The target is the PepSY-like beta-lactamase-inhibitor from Flavobacteriaceae.

Target sequence: MNNRILNTIIFFLIINVNCFSQSEYPFYEQLAFNFYKDTILEIYPVERKIIVFKSLNYDSGEEIYYVPSDCLKTKLPNYGKNIEKLEYSKYWMRFEDMRLELDLTNVDKKKFKIRKFNRGNFPKLFVHYPKVYENRIFVIVHEKYQNSGKYYTVELNKAGEIIDWCQSKYETVTLH

Starting minibinder: MPKPLTVKRVESEDGIIYFEFPEGITIVDTAEALLAEVRAFYARQGKDLDKVKPSSDLKALEREVAAALR

All structures and binding effects here come from a computer model, and none has been measured.

The first mutant is Val10Glu, and it ranks about level with the starting design, which remains the incumbent. In the binder's first strand, Val10 rests against the target's Tyr170. Glutamate keeps that contact, reaches Tyr151 and hydrogen-bonds to Ser168. However, the binder's Tyr18 lets go of the target's Tyr66, and its Glu20 loses a hydrogen bond to Tyr151, so gains and losses may cancel.

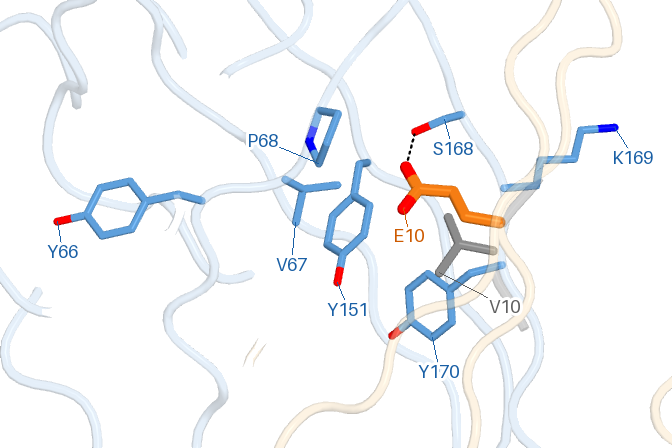
Val10Glu near the target's Tyr151, Ser168 and Tyr170, with the old side chain gray, the new one orange and target residues blue. The close-ups each come from a single predicted structure, whose polar contacts are dashed; some don't hold up in repeat predictions, and the text doesn't count them.

Leu5Tyr + Ile16Lys + Lys53Ser leaves computed binding essentially unchanged and is not kept. Tyrosine preserves the first strand's backbone hydrogen bond to the target's Leu175 and adds side-chain contact there. In the second strand, Lys16 gives up isoleucine's contact with the target's Asp70 and sits near its Lys75, where like charges could offset any benefit. Loop residue 53 only grazed the target to begin with.

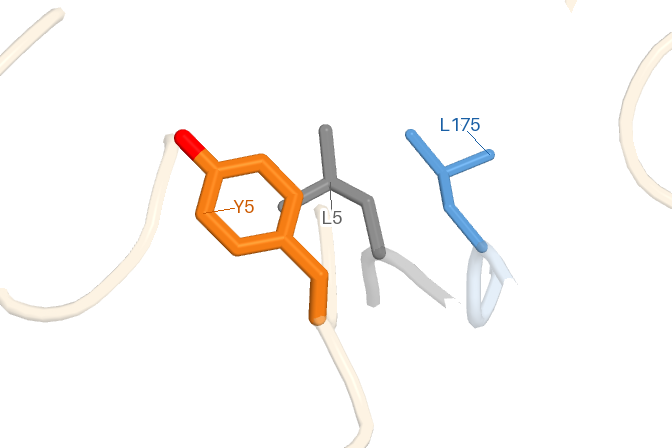
Leu5Tyr beside the target's Leu175.

Lys8Ile ranks higher and becomes the incumbent. This first-strand lysine hydrogen-bonds to the target's Tyr151 and lies against Tyr170. Isoleucine gives up the bond but touches both Tyr170 and Thr172, and its branched side chain suits a strand. The binder's Val7 also meets the target's Leu175, while Leu58 and Glu62 in its second helix reach Val173. The added packing plausibly outweighs the lost contacts with Tyr151.

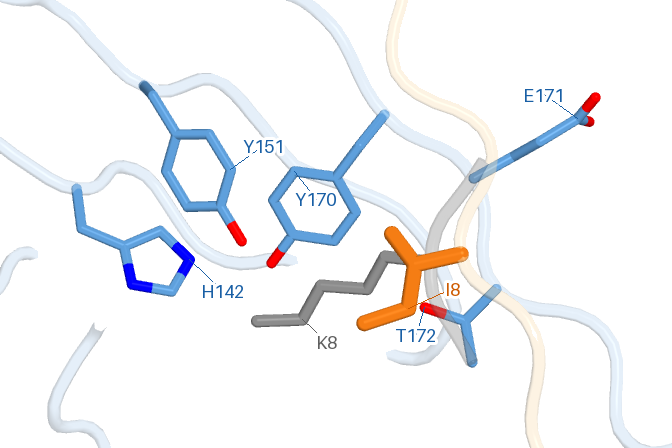
Lys8Ile with the target's Tyr151, Tyr170 and Thr172.

With Glu20Leu + Glu62Thr, computed binding goes down, so the incumbent stays. Glu20, in the second strand, accepts a hydrogen bond from the target's Tyr66, which leucine cannot do, and Leu20 makes no lasting contact. The shorter Thr62 still touches the target's Leu175 but misses Val173. The binder's Glu13 also loses its hydrogen bonds to Gln167. Either change could be responsible.

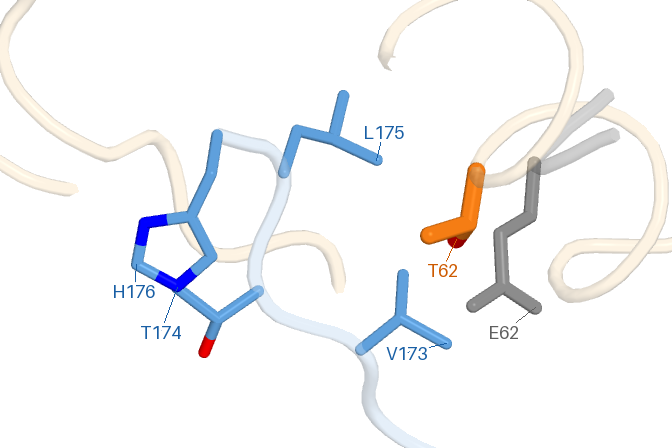
Glu62Thr near the target's Val173 and Leu175.

Pro4Asn + Leu5Thr + Tyr18Ile brings a large predicted loss and is dropped. The binder docks differently: residue 5 leaves the target's Leu175 to pair with Gln167 and Lys169, and the neighboring loop residue 4 moves with it. Ile18 still touches the target's Tyr66 but lacks the hydroxyl for a hydrogen bond. Together, the changes appear to undermine the original strand alignment.

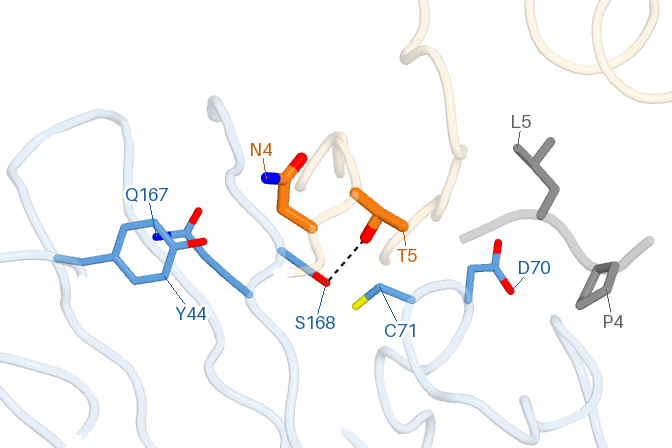
Leu5Thr and Pro4Asn near the target's Asp70, Cys71 and Gln167, with the old binder laid onto the new pose.

Arg9Phe + Ile16Thr ranks far below the incumbent. Phe9 keeps the backbone bond to the target's Glu171 and leans on Val173, while Thr16 touches Asp70 as isoleucine did. Meanwhile, the binder's Leu58 and Glu62 lose Val173, and its Val7 loses Leu175. The ring may crowd out the helix, and it removes a positive charge near Glu171, though neither change is tested alone.

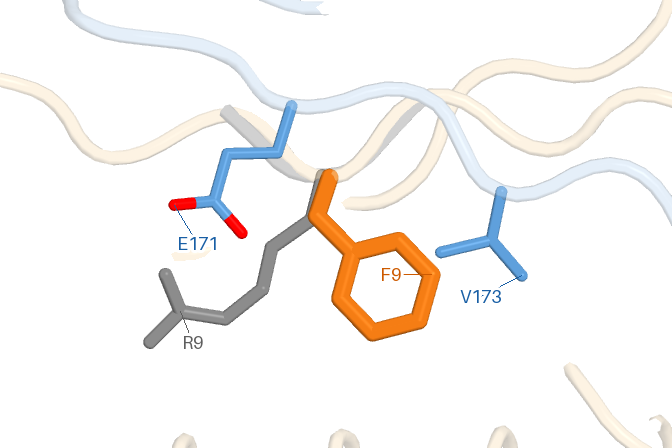
Arg9Phe beside the target's Glu171 and Val173.

For Leu5Met + Asp14Asn + Tyr42Glu, computed binding falls sharply, and the model cannot place the binder reliably. In the incumbent, Leu5 and the first helix's Tyr42 both hold the target's Leu175, with Tyr42 bonding to its backbone, while loop residue Asp14 touches Cys71. Disturbing both partners of Leu175 could be the cause, but there are no trustworthy new contacts to compare.

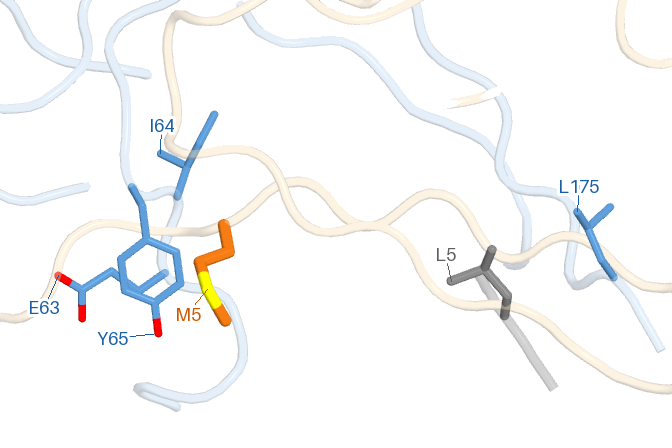
Leu5Met laid onto the earlier design's pose, with the target's Tyr65 and Leu175.

Glu13Asp + Asp14Asn gives a predicted gain and takes over as the incumbent. Both residues lie in the loop between the binder's strands. The shorter Asp13 keeps the backbone pairing with the target's Gln167, though it loses another hydrogen bond there and the contact with Cys166. Asn14 stays against the target's Cys71 and adds a hydrogen bond to the backbone of Asp70. A neutral amide can donate such a bond and avoids placing acid beside acid, which may explain the gain.

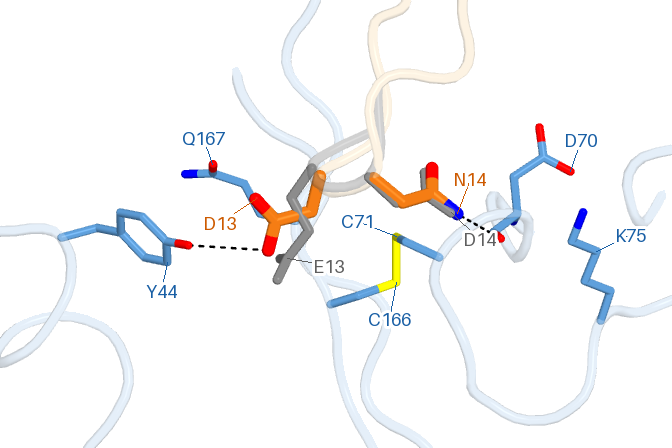
Glu13Asp and Asp14Asn with the target's Asp70, Cys71, Cys166 and Gln167.

Leu5Ser ranks much lower, leaving the incumbent in place, and no reliable binding mode emerges. Leucine both pairs with the backbone of the target's Leu175 and nestles against it. Serine could make the same backbone bond but offers little nonpolar surface. Since this is the only change, it suggests that this end of the strand depends on a substantial hydrophobic side chain.

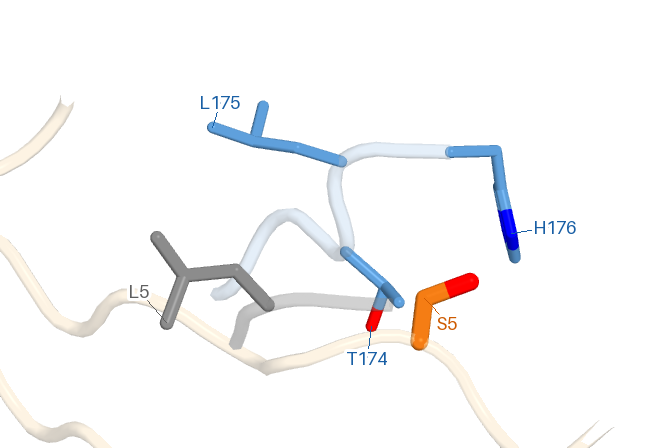
Leu5Ser laid onto the earlier design's pose, near the target's Thr174, Leu175 and His176.

A steep predicted loss follows Pro4Ala + Glu23Asp + Ala60Lys. Pro4 sits against the target's His176, which alanine only brushes, and proline's rigidity may also steady the start of the strand. Loop residue 23 has no persistent contact in either form. In the second helix, Lys60 reaches the target's Val173, but Leu58 loses that residue and Glu62 loses Leu175, suggesting that the helix sits differently.

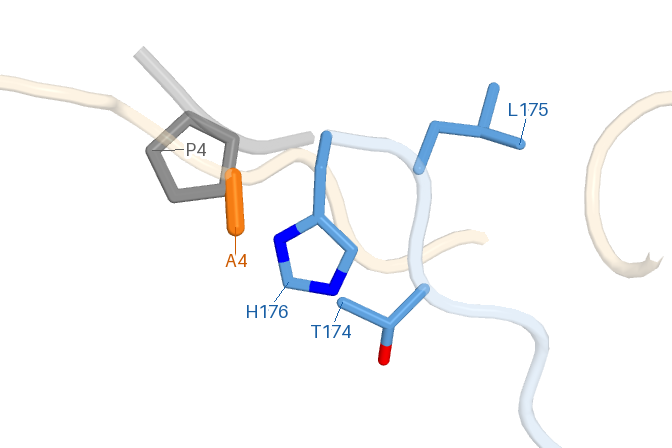
Pro4Ala near the target's Thr174, Leu175 and His176.

Glu11Thr + Asn14Asp sends computed binding far down. Thr11 retains the first strand's backbone bond to the target's Lys169. Asp14, however, loses asparagine's bond to Asp70 and its contact with Cys71, which the binder's Asp13 also leaves. This fits a preference for the amide at position 14, although removing the negative charge near Lys169 could contribute.

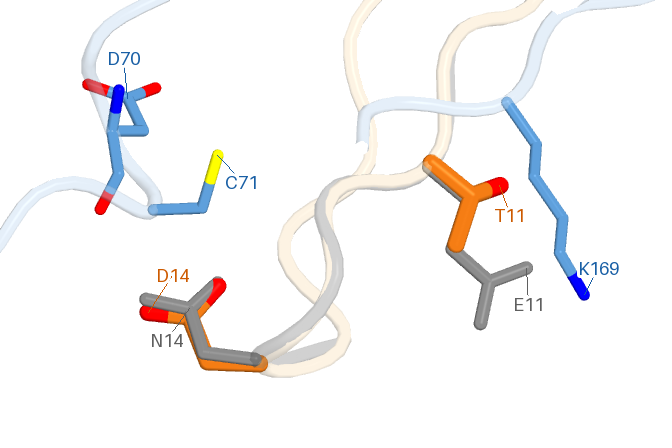
Glu11Thr and Asn14Asp with the target's Asp70, Cys71 and Lys169.

Leu5Val + Val7Ala ranks well beneath the incumbent. The backbone bonds to the target's Leu175 and Val173 survive, but neither shortened side chain touches Leu175 any more. Farther along, the binder's Val10 loses Tyr170, and its Ser12 and Asp13 lose Cys71. Backbone pairing alone seems insufficient to seat the strand.

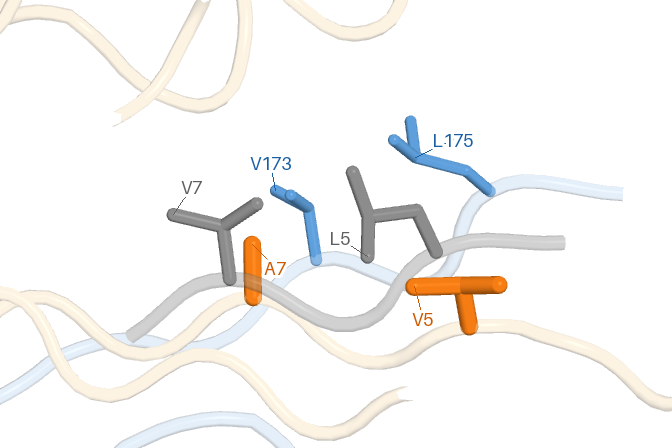
Val7Ala and Leu5Val beside the target's Val173 and Leu175.

The mutant Leu5Phe + Asp13Val + Tyr42Phe shows a large predicted loss. Phe5 keeps leucine's contacts with the target's Leu175. Phe42 lies against Leu175 and His176 but has no hydroxyl to bond to the backbone, and Val13 loses Gln167 altogether. Tyrosine appeared to be tolerated at position 5, so the missing hydrogen bonds at both ends of the strand pairing are likelier causes than the ring there.

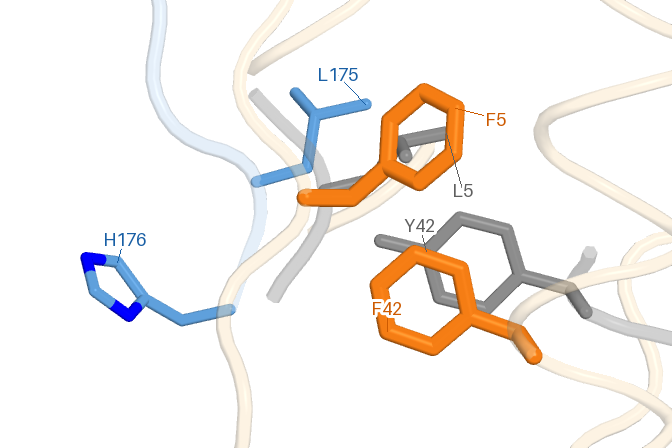
Leu5Phe and Tyr42Phe with the target's Leu175 and His176.

Computed binding drops steeply with Pro4Leu + Glu20Gln. Leu4 keeps contact with the target's His176 and adds Thr174, but lacks proline's stiffness. Gln20 still touches the target's Tyr66 without hydrogen-bonding to it, perhaps because an amide is a weaker acceptor than a carboxylate. The binder's Leu58 and Glu62 also lose Val173 and Leu175 respectively, as in the mutant carrying Ala4.

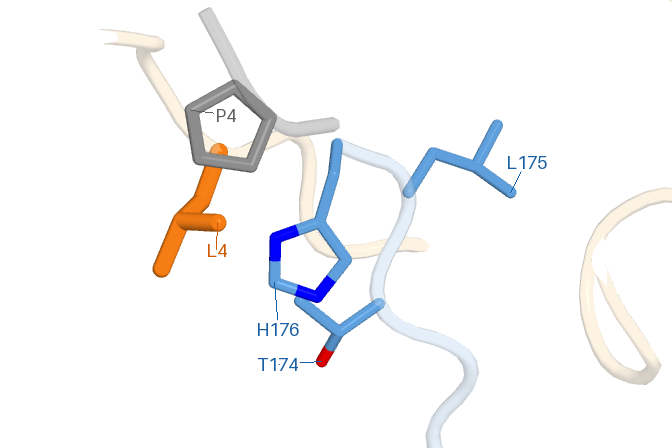
Pro4Leu near the target's Thr174, Leu175 and His176.

Ile8Lys + Ser12Thr + Glu23Asp ranks higher and is the new incumbent. The restored Lys8 hydrogen-bonds to the target's Tyr151, as does Glu20 again. Thr12, a good strand former, keeps serine's contact with Cys71. Asp23 only skims the target's Tyr65, but the binder's neighboring Gly24 now pairs with that residue's backbone. Isoleucine outranked lysine earlier, so either the setting matters or the other changes supply the gain.

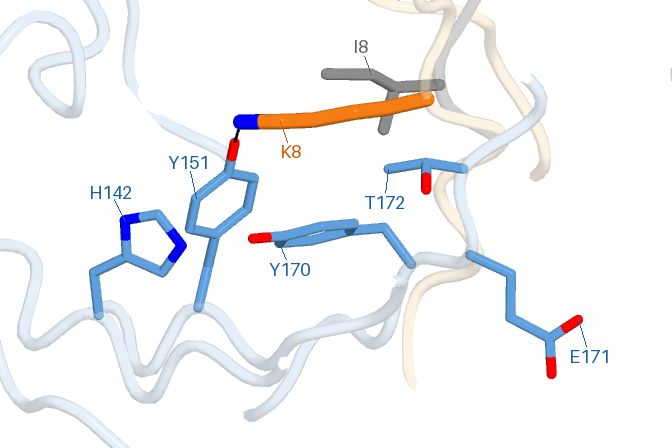
Ile8Lys with the target's Tyr151, Tyr170 and Thr172.

Arg9His + Leu61Ala + Ala66Ile comes out as a heavy predicted loss. His9 keeps the backbone bond to the target's Glu171. In the second helix, residue 61 has no regular target contact either way, while Ile66 reaches Val173. The binder's Leu58 and Glu62 both come away from the target, so altered packing within the binder may have moved the helix.

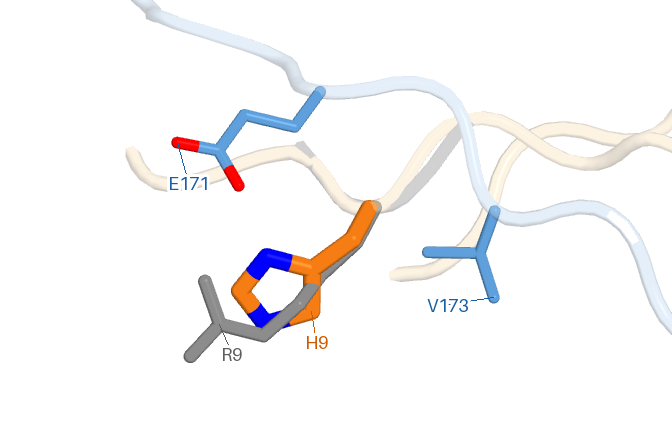
Arg9His beside the target's Glu171 and Val173.

Pro4Ala + Val10Ile + Glu20Ala also ranks far lower. Residue 4 only grazes the target before and after. Ile10 keeps the target's Tyr170 but trades Tyr151 for Tyr66. Ala20 loses all of glutamate's contacts with Tyr66 and Tyr151, and the binder's Asp13 detaches from Gln167. Position 20 is a reasonable suspect, though it is never changed alone.

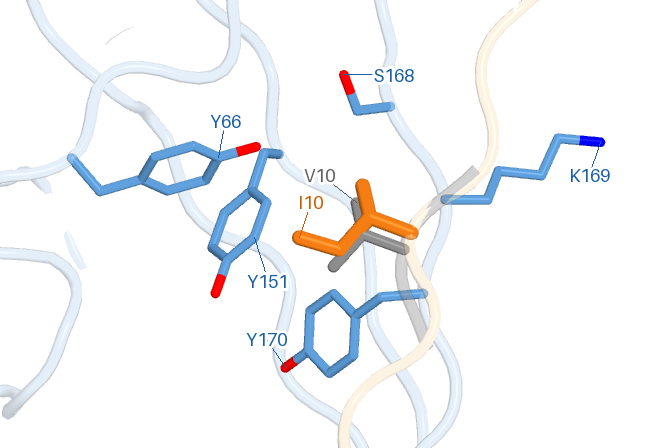
Val10Ile among the target's Tyr66, Tyr151 and Tyr170.

With Lys8Asn + Ile27Val + Leu58Trp, computed binding goes down a long way. The shorter Asn8 hydrogen-bonds to the target's Thr172 instead of Tyr151. Loop residue Val27 keeps Tyr66 and adds Tyr79, whereas Trp58 loses leucine's contact with Val173. The binder's Thr6 loses its bond to Thr174, and its Val38 and Tyr42 leave Leu175, possibly because the bulky tryptophan displaces the helices.

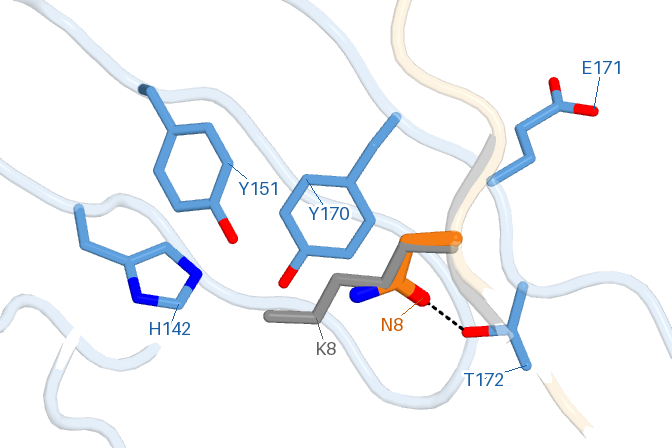
Lys8Asn with the target's Tyr151, Tyr170 and Thr172.

The best design is therefore the Ile8Lys + Ser12Thr + Glu23Asp mutant. With position 8 back at lysine, it differs from the start by Ser12Thr + Glu13Asp + Asp14Asn + Glu23Asp. It ranks far higher than the start, and its interface is modelled with confidence.

Final sequence: MPKPLTVKRVETDNGIIYFEFPDGITIVDTAEALLAEVRAFYARQGKDLDKVKPSSDLKALEREVAAALR

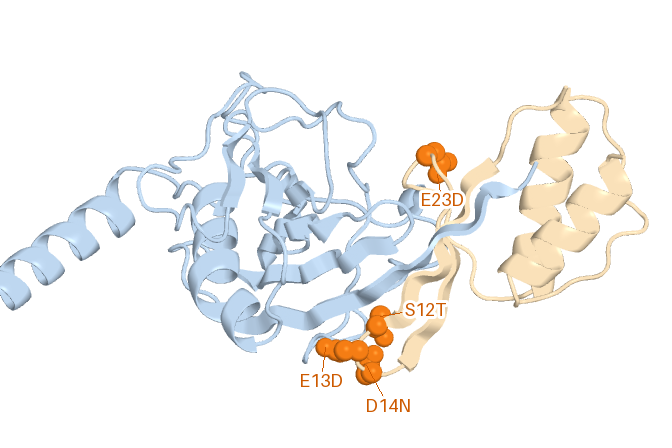
The final complex, with the target pale blue, the binder pale orange and side chains that differ from the start as orange spheres.

The predictions favor a binder whose residues 5 to 13 pair, backbone to backbone, with the target's strand from Leu175 to Gln167. At one end, they favor surrounding the target's Val173 and Leu175 with the binder's Leu5, Val38, Leu58 and Glu62, with the hydroxyl of Tyr42 bonding to the Leu175 backbone. At the other, they favor Thr12 against the target's Cys71, Asp13 at Gln167 and a neutral Asn14 donating to the backbone of Asp70.

The target's tyrosines appear to want both packing and hydrogen bonds. The binder's Glu20 bridges Tyr66 and Tyr151, Tyr18 bonds to Tyr66, and Gly24 and Ile25 hold Tyr65. Binder position 8 suits lysine or isoleucine against Tyr170, depending on its surroundings.

The clearest thing to avoid is a small polar residue at binder position 5. Mutants that replace Pro4, Arg9, Glu20 or Tyr42, or unseat the second helix, also rank lower, but those changes come in combinations, so their individual costs remain uncertain.